Nanobody substitutions against a bacterial DUF4398 domain-containing protein

The target was a bacterial DUF4398 domain-containing protein, with the sequence: MRRLIVICALATLATSCASIDTATGVRQVAKDIDAARAERLDAGSKYEFEAALLYLEYAIQLQGRGEYEMAKGYVAKAQQALVQGREQLEINLKWQRVVEDKKAQASQPEGGVQP

The starting nanobody, numbered sequentially along its chain and not by an antibody scheme, was: QVQLQESGGGLVQAGGSLRLSCTTSGLTNDDYSISWFRQAPGEEREFVGAILLLDGSTDYADSVKGRFTISRDNAKNTFYLQMNSLKTEDTAVYYCAAVAGPYGKREFYYDYWGQGTQVTVSS

Predicted structure:
């Protein structure tokens, strides 16, 4: 195990370093997806969350086939989808708040109060 | 059926200003979001900014924040994109778009699109 880390600097280095980068990226995206689920991106930004899941699935499949550059590309797409999902969650929550405020106003008649 | 038509595009020198208009029909209530996108040749459509009709609030892409402003005509049929301090990288076809519900920063969120208006910023 320790000898594989040293080999990153040898004649097959581009493939070995790409493999390590890909494995690190896949693990980090999986953690980020778990955090995003705890924050309710799965419900509040469903499209971006499911896109991140799909991109992670593609990255794992390509990693298993040794297609490390393509796999890293999908790791990056998954990360971007989660960033976009956080932004969209804020937009969607604001929309819900505005709708709820309008609904509360419609349910409470403006009775009797003079300016 | 919501319909949108952009106008006001043209040639302008860097540092200049231009106001785009988006004339709308079929907006029957304030449950819509109206957004501006732009597309340079060979690029995907890029979010520029949005206005939520429910509360009139706006949002902008970082690349245009402080330079571009979205507003709505009092007659409620026209939306404006005021573009100040224009740069050559602002050169694009500008589109307005509409969706029932919250805006999104990607083009797939929108059901209704105008045909676009060309803005060219020369140095």
């Amino acid at each position: 195990m320790r000898r594989l880390i040293v080999i990153c600097a040898l004649a097959t280095l581009a493939t070995s370093c790409a493999s390590i980068d890909t494995a690190t990226g896949v693990r980090q995206v999986a953690k980020d997806i778990d955090a995003a689920r705890a924050e309710r991106l799965d419900a509040g930004s469903k499209y971006e969350f499911e896109a991140a899941l799909l991109y992670l699935e593609y990255a794992i499949q390509l990693q298993g086939r040794g297609e490390y550059e393509m796999a890293k590309g999908y790791v990056a797409k998954a990360q971007q989808a989660l960033v976009q999902g956080r932004e969209q969650l804020e937009i969607n929550l604001k929309w819900q708040r505005v709708v709820e405020d309008k609904k509360a106003q419609a349910s409470q008649p403006e009775g009797g109060v003079q300016p | 059926q919501v319909q949108l038509q952009e106008s006001g595009g043209g040639l302008v020198q860097a540092g200049g200003s231009l106001r785009l208009s988006c004339t709308t029909s079929g907006l029957t209530n304030d449950d819509y979001s109206i957004s501006w996108f732009r597309q340079a040749p060979g690029e995907e459509r890029e979010f520029v900014g949005a206005i939520l009709l429910l509360d009139g609030s706006t949002d902008y892409a970082d690349s245009v924040k402080g330079r571009f402003t979205i507003s709505r005509d009092n007659a409620k049929n026209t939306f404006y994109l005021q573009m100040n301090s224009l740069k050559t990288e602002d050169t694009a076809v500008y589109y307005c778009a509409a969706v029932a519900g919250p805006y999104g920063k990607r083009e797939f969120y929108y059901d209704y699109w105008g045909q676009g208006t060309q803005v060219t910023v020369s140095s």

All structures and binding outcomes here were computed, and none was measured experimentally.

The first trial made the substitution D55→Q in the nanobody's CDR2, and it was predicted to weaken binding. D55 had rested against the target's V98, and the longer, neutral glutamine did the same. The difference appeared next door, where the backbone of the binder's L54 lost its hydrogen bond to target K102. The aspartate may have helped to set the shape of the loop, or its charge may have suited a stretch of helix carrying the lysines K94 and K102. The starting design remained the parent sequence.

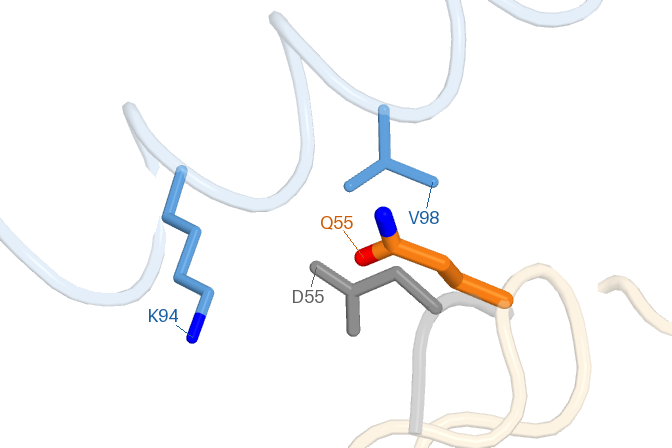
D55→Q is shown with target K94 and V98, with the old side chain in gray, the new one in orange and the target's residues in blue. These views use one predicted model apiece and draw its polar contacts as dashes; the text goes by what most predictions agree on, which may be fewer bonds.

With Y103→S, in CDR3, predicted binding was reduced. The tyrosine had made a backbone hydrogen bond to target Q88 and packed against target I91. Serine preserved the hydrogen bond, which needs no particular side chain, but no longer reached the isoleucine. Leaving that hydrophobic residue less covered was the likely cost, and the substitution was dropped.

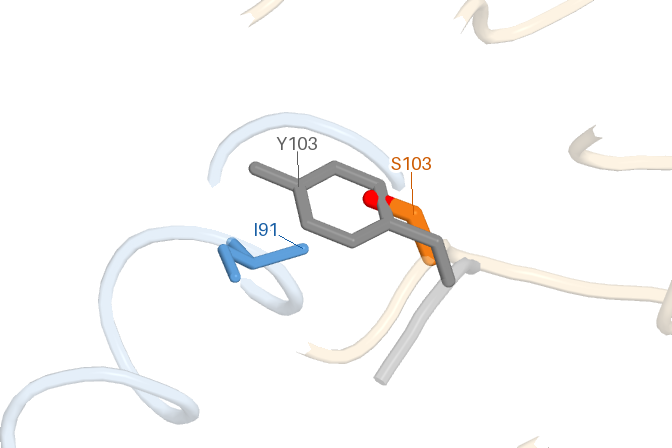
Y103→S is shown with target I91.

The next trial tried Y103→H, which left predicted binding about the same. Histidine retained both the backbone bond to target Q88 and the packing on I91. Set beside the serine result, this suggested that a flat ring against I91 was useful and that the tyrosine hydroxyl was dispensable. With nothing gained, the parent sequence kept Y103.

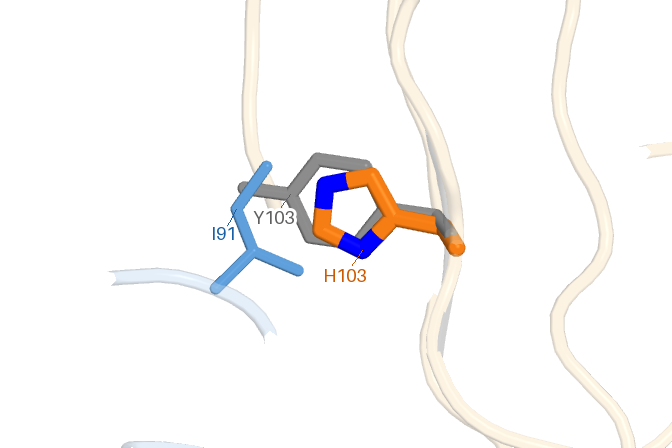
Y103→H is shown with target I91.

L52→P, in CDR2, was predicted to improve binding. Both leucine and proline packed against the target's W95. Elsewhere, the binder's L54 lost its backbone hydrogen bond to target K102, and the binder's R106 stopped packing on target Q84, so the contacts did not account for the gain. One possibility was that a more compact side chain let the loop sit more comfortably against the large indole ring. The L54 bond had also disappeared with D55→Q, with the opposite outcome, which made it a poor guide on its own. The P52 design became the parent sequence.

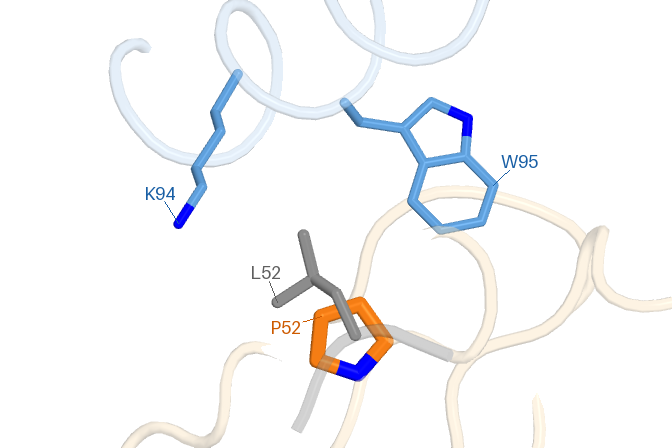
L52→P is shown with target K94 and W95.

Y32→N, in CDR1, made no appreciable difference to computed binding. The tyrosine had only grazed target W95, and the asparagine was equally peripheral. An aromatic ring with so little contact apparently had little to contribute, and exchanging it for a small polar group cost nothing evident. The substitution was not kept.

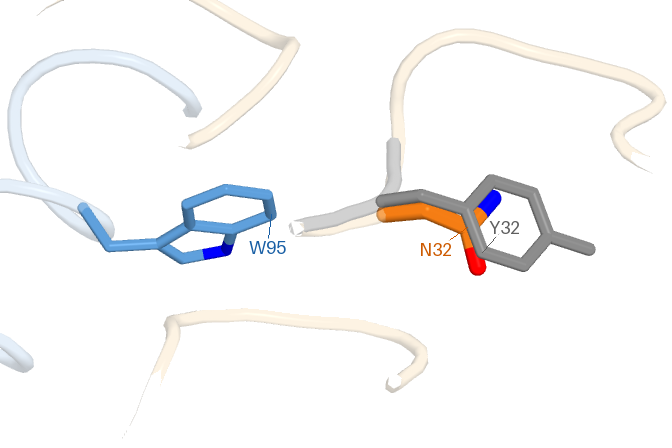
Y32→N is shown with target W95.

Y103→H was then tried on the parent sequence carrying P52, and predicted binding was essentially unchanged. As before, histidine reproduced the tyrosine's backbone hydrogen bond to target Q88 and its contact with I91. The binder's R106 regained its packing on target Q84, without any evident benefit. The two rings thus looked interchangeable on both backgrounds, and tyrosine stayed.

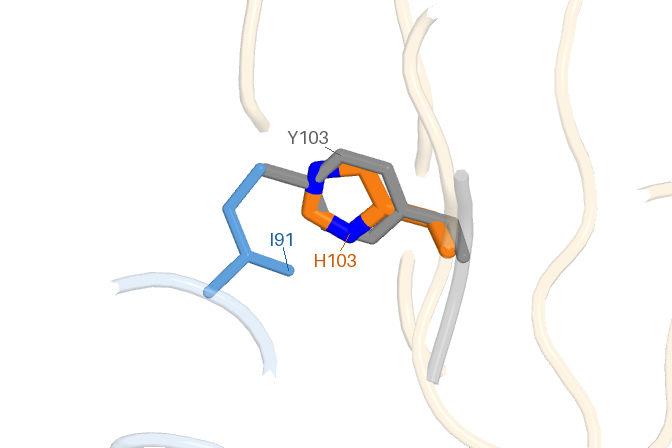
Y103→H is shown with target I91 in the design carrying P52.

Computed binding went down with P102→I in CDR3. The binder's proline had lain against target N92 and W95. Isoleucine still touched W95 but met I91 in place of N92. In CDR2, S57 lost its hydrogen bond to target K94, while R106 in CDR3 picked up packing on target Q84. A branched side chain without proline's backbone constraint may have seated CDR3 differently, with effects that reached the neighboring loop. Proline was retained.

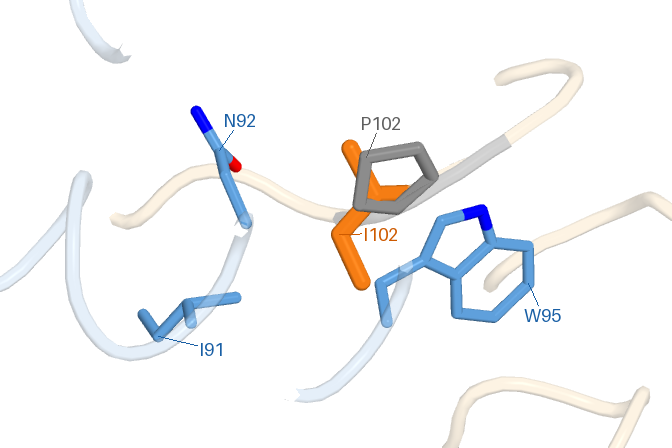
P102→I is shown with target I91, N92 and W95.

Predicted binding held level after P52→A. Alanine packed on target W95 as proline had, despite offering only a methyl group. This argued against a special need for proline's rigidity at position 52. Since proline had outperformed leucine and alanine matched proline, small size was the simpler explanation for all three. The parent sequence continued with P52.

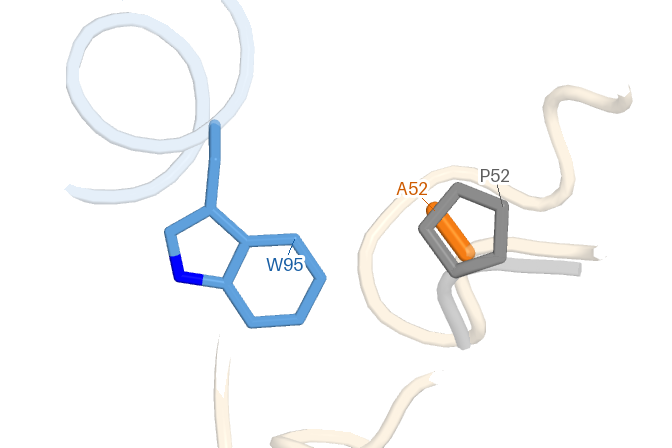
P52→A is shown with target W95.

The CDR1 substitution D31→G was predicted to leave binding much as it was. Aspartate and glycine each made only glancing contact with target W95. Removing the side chain and its negative charge therefore took away no substantial interaction, in keeping with the earlier result at the adjacent Y32. The parent sequence did not change.

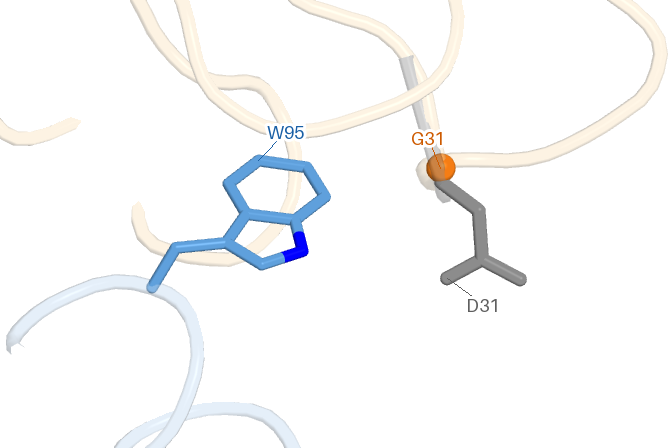
D31→G is shown with target W95.

For L54→I, in CDR2, the prediction was for no real change in binding. In the parent sequence the leucine lay across target W95, V98, V99 and K102, and isoleucine covered the same residues. The indole, the valines and the hydrocarbon stem of the lysine offer a largely nonpolar surface, which seemed to accept either branching pattern in a side chain of this size. Leucine stayed in place.

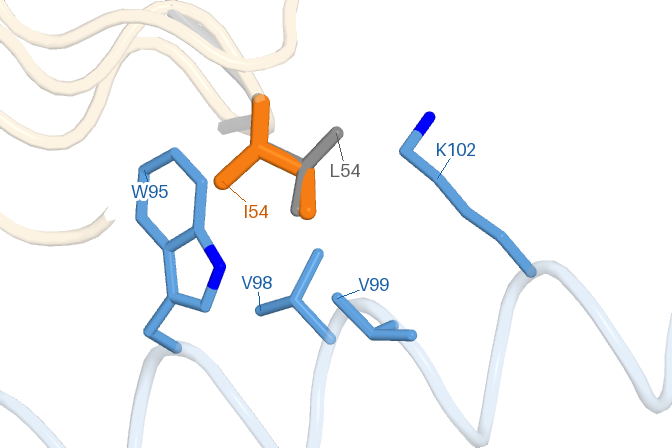
L54→I is shown with target W95, V98, V99 and K102.

F108→E, in CDR3, was predicted to strengthen binding. The phenylalanine had packed against target Y47, and glutamate kept that contact, as its methylene groups can do against an aromatic ring. The new feature was that the binder's R106 now packed on target Y47 and E48. Removing the bulky ring may have made room for the arginine, or the new negative charge may have helped to position it, and this trial could not separate the two. The design with P52 and E108 became the parent sequence.

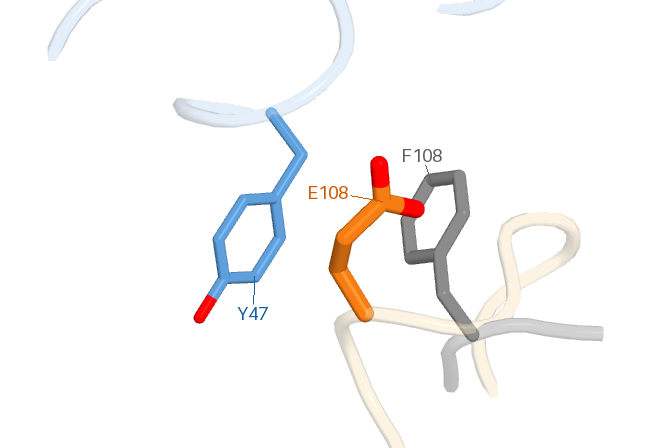
F108→E is shown with target Y47.

Y103→D was predicted to impair binding severely. The backbone hydrogen bond to target Q88 survived, but aspartate did not pack on I91, and the binder's K105 lost its own contact with that isoleucine. Like serine, aspartate was probably too short to cover the hydrophobic patch. It also brought a carboxylate, which is costly to shield from water, close to a nonpolar surface, and that may explain the larger penalty. The substitution was rejected.

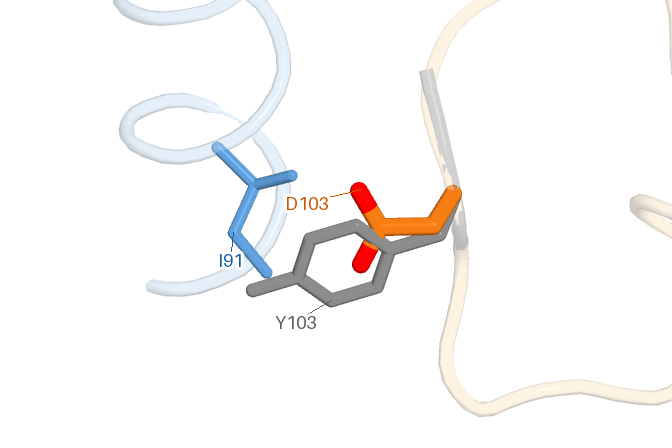
Y103→D is shown with target I91.

With K105→D, also in CDR3, computed binding fell sharply. The lysine had packed against target I91 and made a backbone hydrogen bond to Q88. Aspartate did neither, and its negative charge ended up near that of target E48. A salt bridge formed elsewhere, between the binder's D55 and target K94, but did not make up the difference. The position appeared to suit a long side chain that could lie along I91 and carry a charge compatible with the nearby glutamates, although length and charge had changed together. K105 was kept.

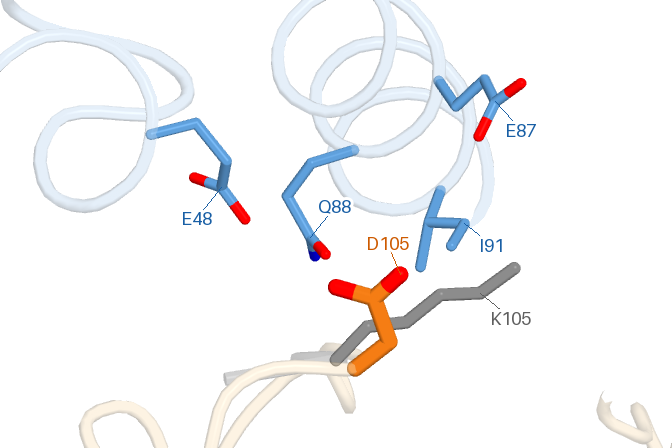
K105→D is shown with target E48, E87, Q88 and I91.

P102→W was predicted to diminish binding greatly. Tryptophan packed on target N92 and W95, the same partners that proline had, so the contacts alone did not explain the loss. Together with the isoleucine result, it suggested that this position needed proline's compactness, its restricted backbone, or both. More hydrophobic bulk had helped in neither case, and P102 remained.

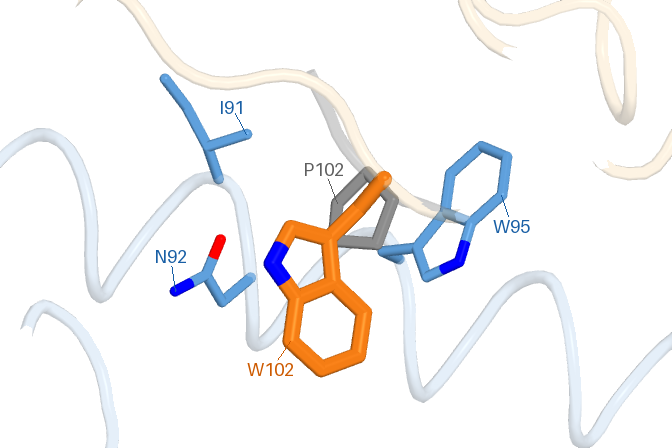
P102→W is shown with target I91, N92 and W95.

Predicted binding was much reduced by Y103→K. The lysine itself kept the backbone hydrogen bond to target Q88 and still touched I91, but other parts of the binder let go. K105 lost both its backbone bond to Q88 and its packing on I91, and S57 lost its hydrogen bond to target K94. Reaching I91 was evidently not enough. Across the variants at position 103, the best reading was that a largely neutral ring both covered I91 and supported the surrounding loop, which small or charged side chains failed to do. The parent sequence again kept tyrosine.

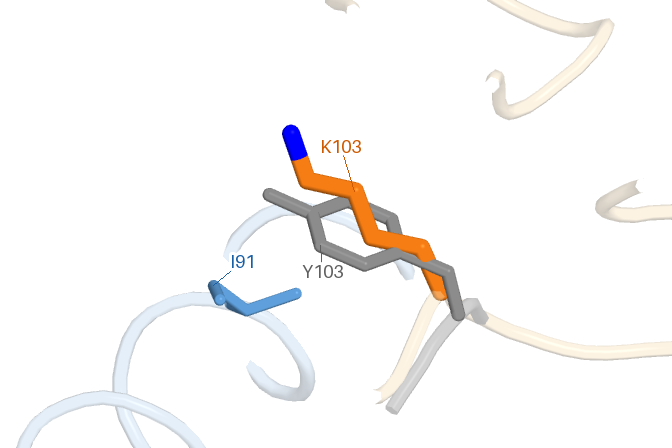
Y103→K is shown with target I91.

L54→I was revisited with E108 present, and computed binding stayed about level. In this parent sequence the leucine packed on target W95, V98 and K102. Isoleucine added contact with V99 and a backbone hydrogen bond to K102, yet these brought no clear advantage. That agreed with the earlier signs that the K102 bond did not decide the outcome, and the substitution was not carried forward.

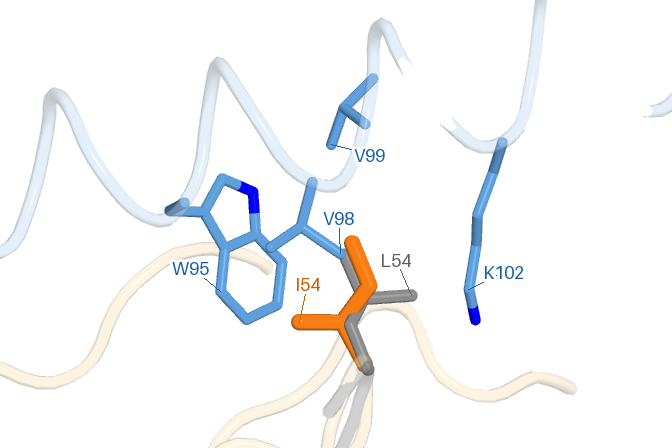
L54→I is shown with target W95, V98, V99 and K102 in the design carrying P52 and E108.

Y109→I, in CDR3, was predicted to weaken binding. The tyrosine had packed against target Y47, E48 and Q88 and formed a hydrogen bond with E48, whereas isoleucine merely brushed Q88. Its neighbors in the binder also rearranged. K105 gave up its backbone bond to Q88 and its packing on I91 while forming a salt bridge with target E87, and R106 exchanged packing on E48 for a salt bridge to it. These ion pairs, probably exposed to water, did not compensate for what was lost. The tyrosine's reach, flat ring and ability to hydrogen bond seemed well matched to this partly polar site, and it was retained.

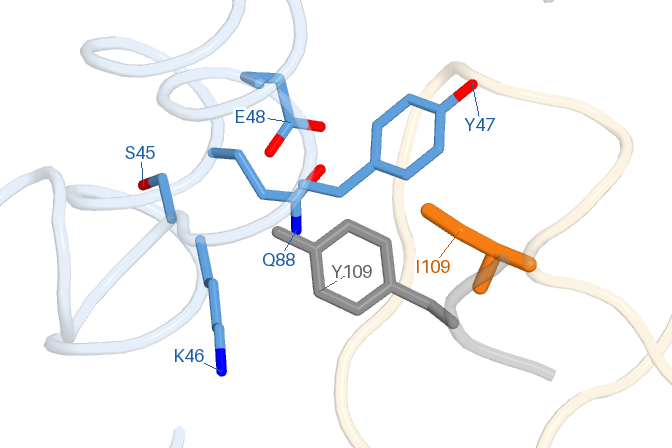
Y109→I is shown with target S45, K46, Y47, E48 and Q88.

The best design overall carried L52→P and F108→E. Its predicted binding was far better than that of the starting nanobody, and its interface was modelled with confidence. Its sequence was: QVQLQESGGGLVQAGGSLRLSCTTSGLTNDDYSISWFRQAPGEEREFVGAIPLLDGSTDYADSVKGRFTISRDNAKNTFYLQMNSLKTEDTAVYYCAAVAGPYGKREEYYDYWGQGTQVTVSS

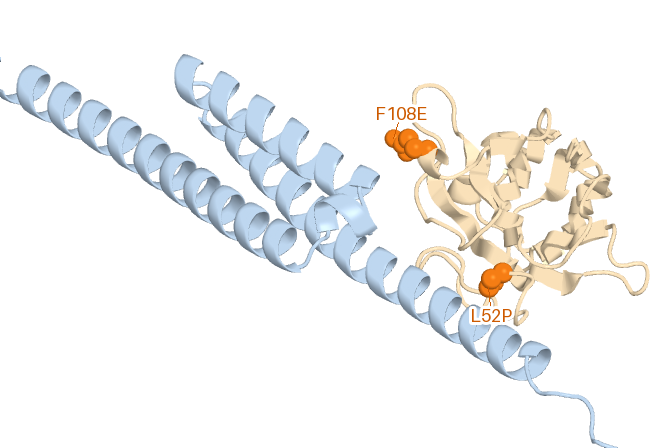
The whole final complex is shown with the target in pale blue, the binder in pale orange and the side chains that differ from the start as orange spheres.

Taken together, the predictions favored a binder that covered the target's helical face from Q88 to K102 and the adjoining Y47 and E48. In CDR2, that meant a small residue, proline or alanine, at position 52 against W95, and leucine or isoleucine at 54 over W95, V98 and K102. Aspartate was preferred to glutamine at 55, beside V98. The binder's S57 hydrogen bonded to target K94, but its own substitution was never tested, and the CDR1 positions 31 and 32 were indifferent to the changes tried.

In CDR3, the predictions favored proline at 102 against N92 and W95, tyrosine or histidine at 103 against I91, and lysine at 105, with the backbones of the latter two positions bonding to Q88. Around target Y47 and E48, they favored tyrosine at 109 and glutamate over phenylalanine at 108, with the binder's R106 packed alongside. The changes to avoid were larger side chains at 102, small or charged ones at 103, an acidic residue at 105 near target E48, and loss of the tyrosine at 109. New salt bridges did not rescue predicted binding when the packing on I91 was lost.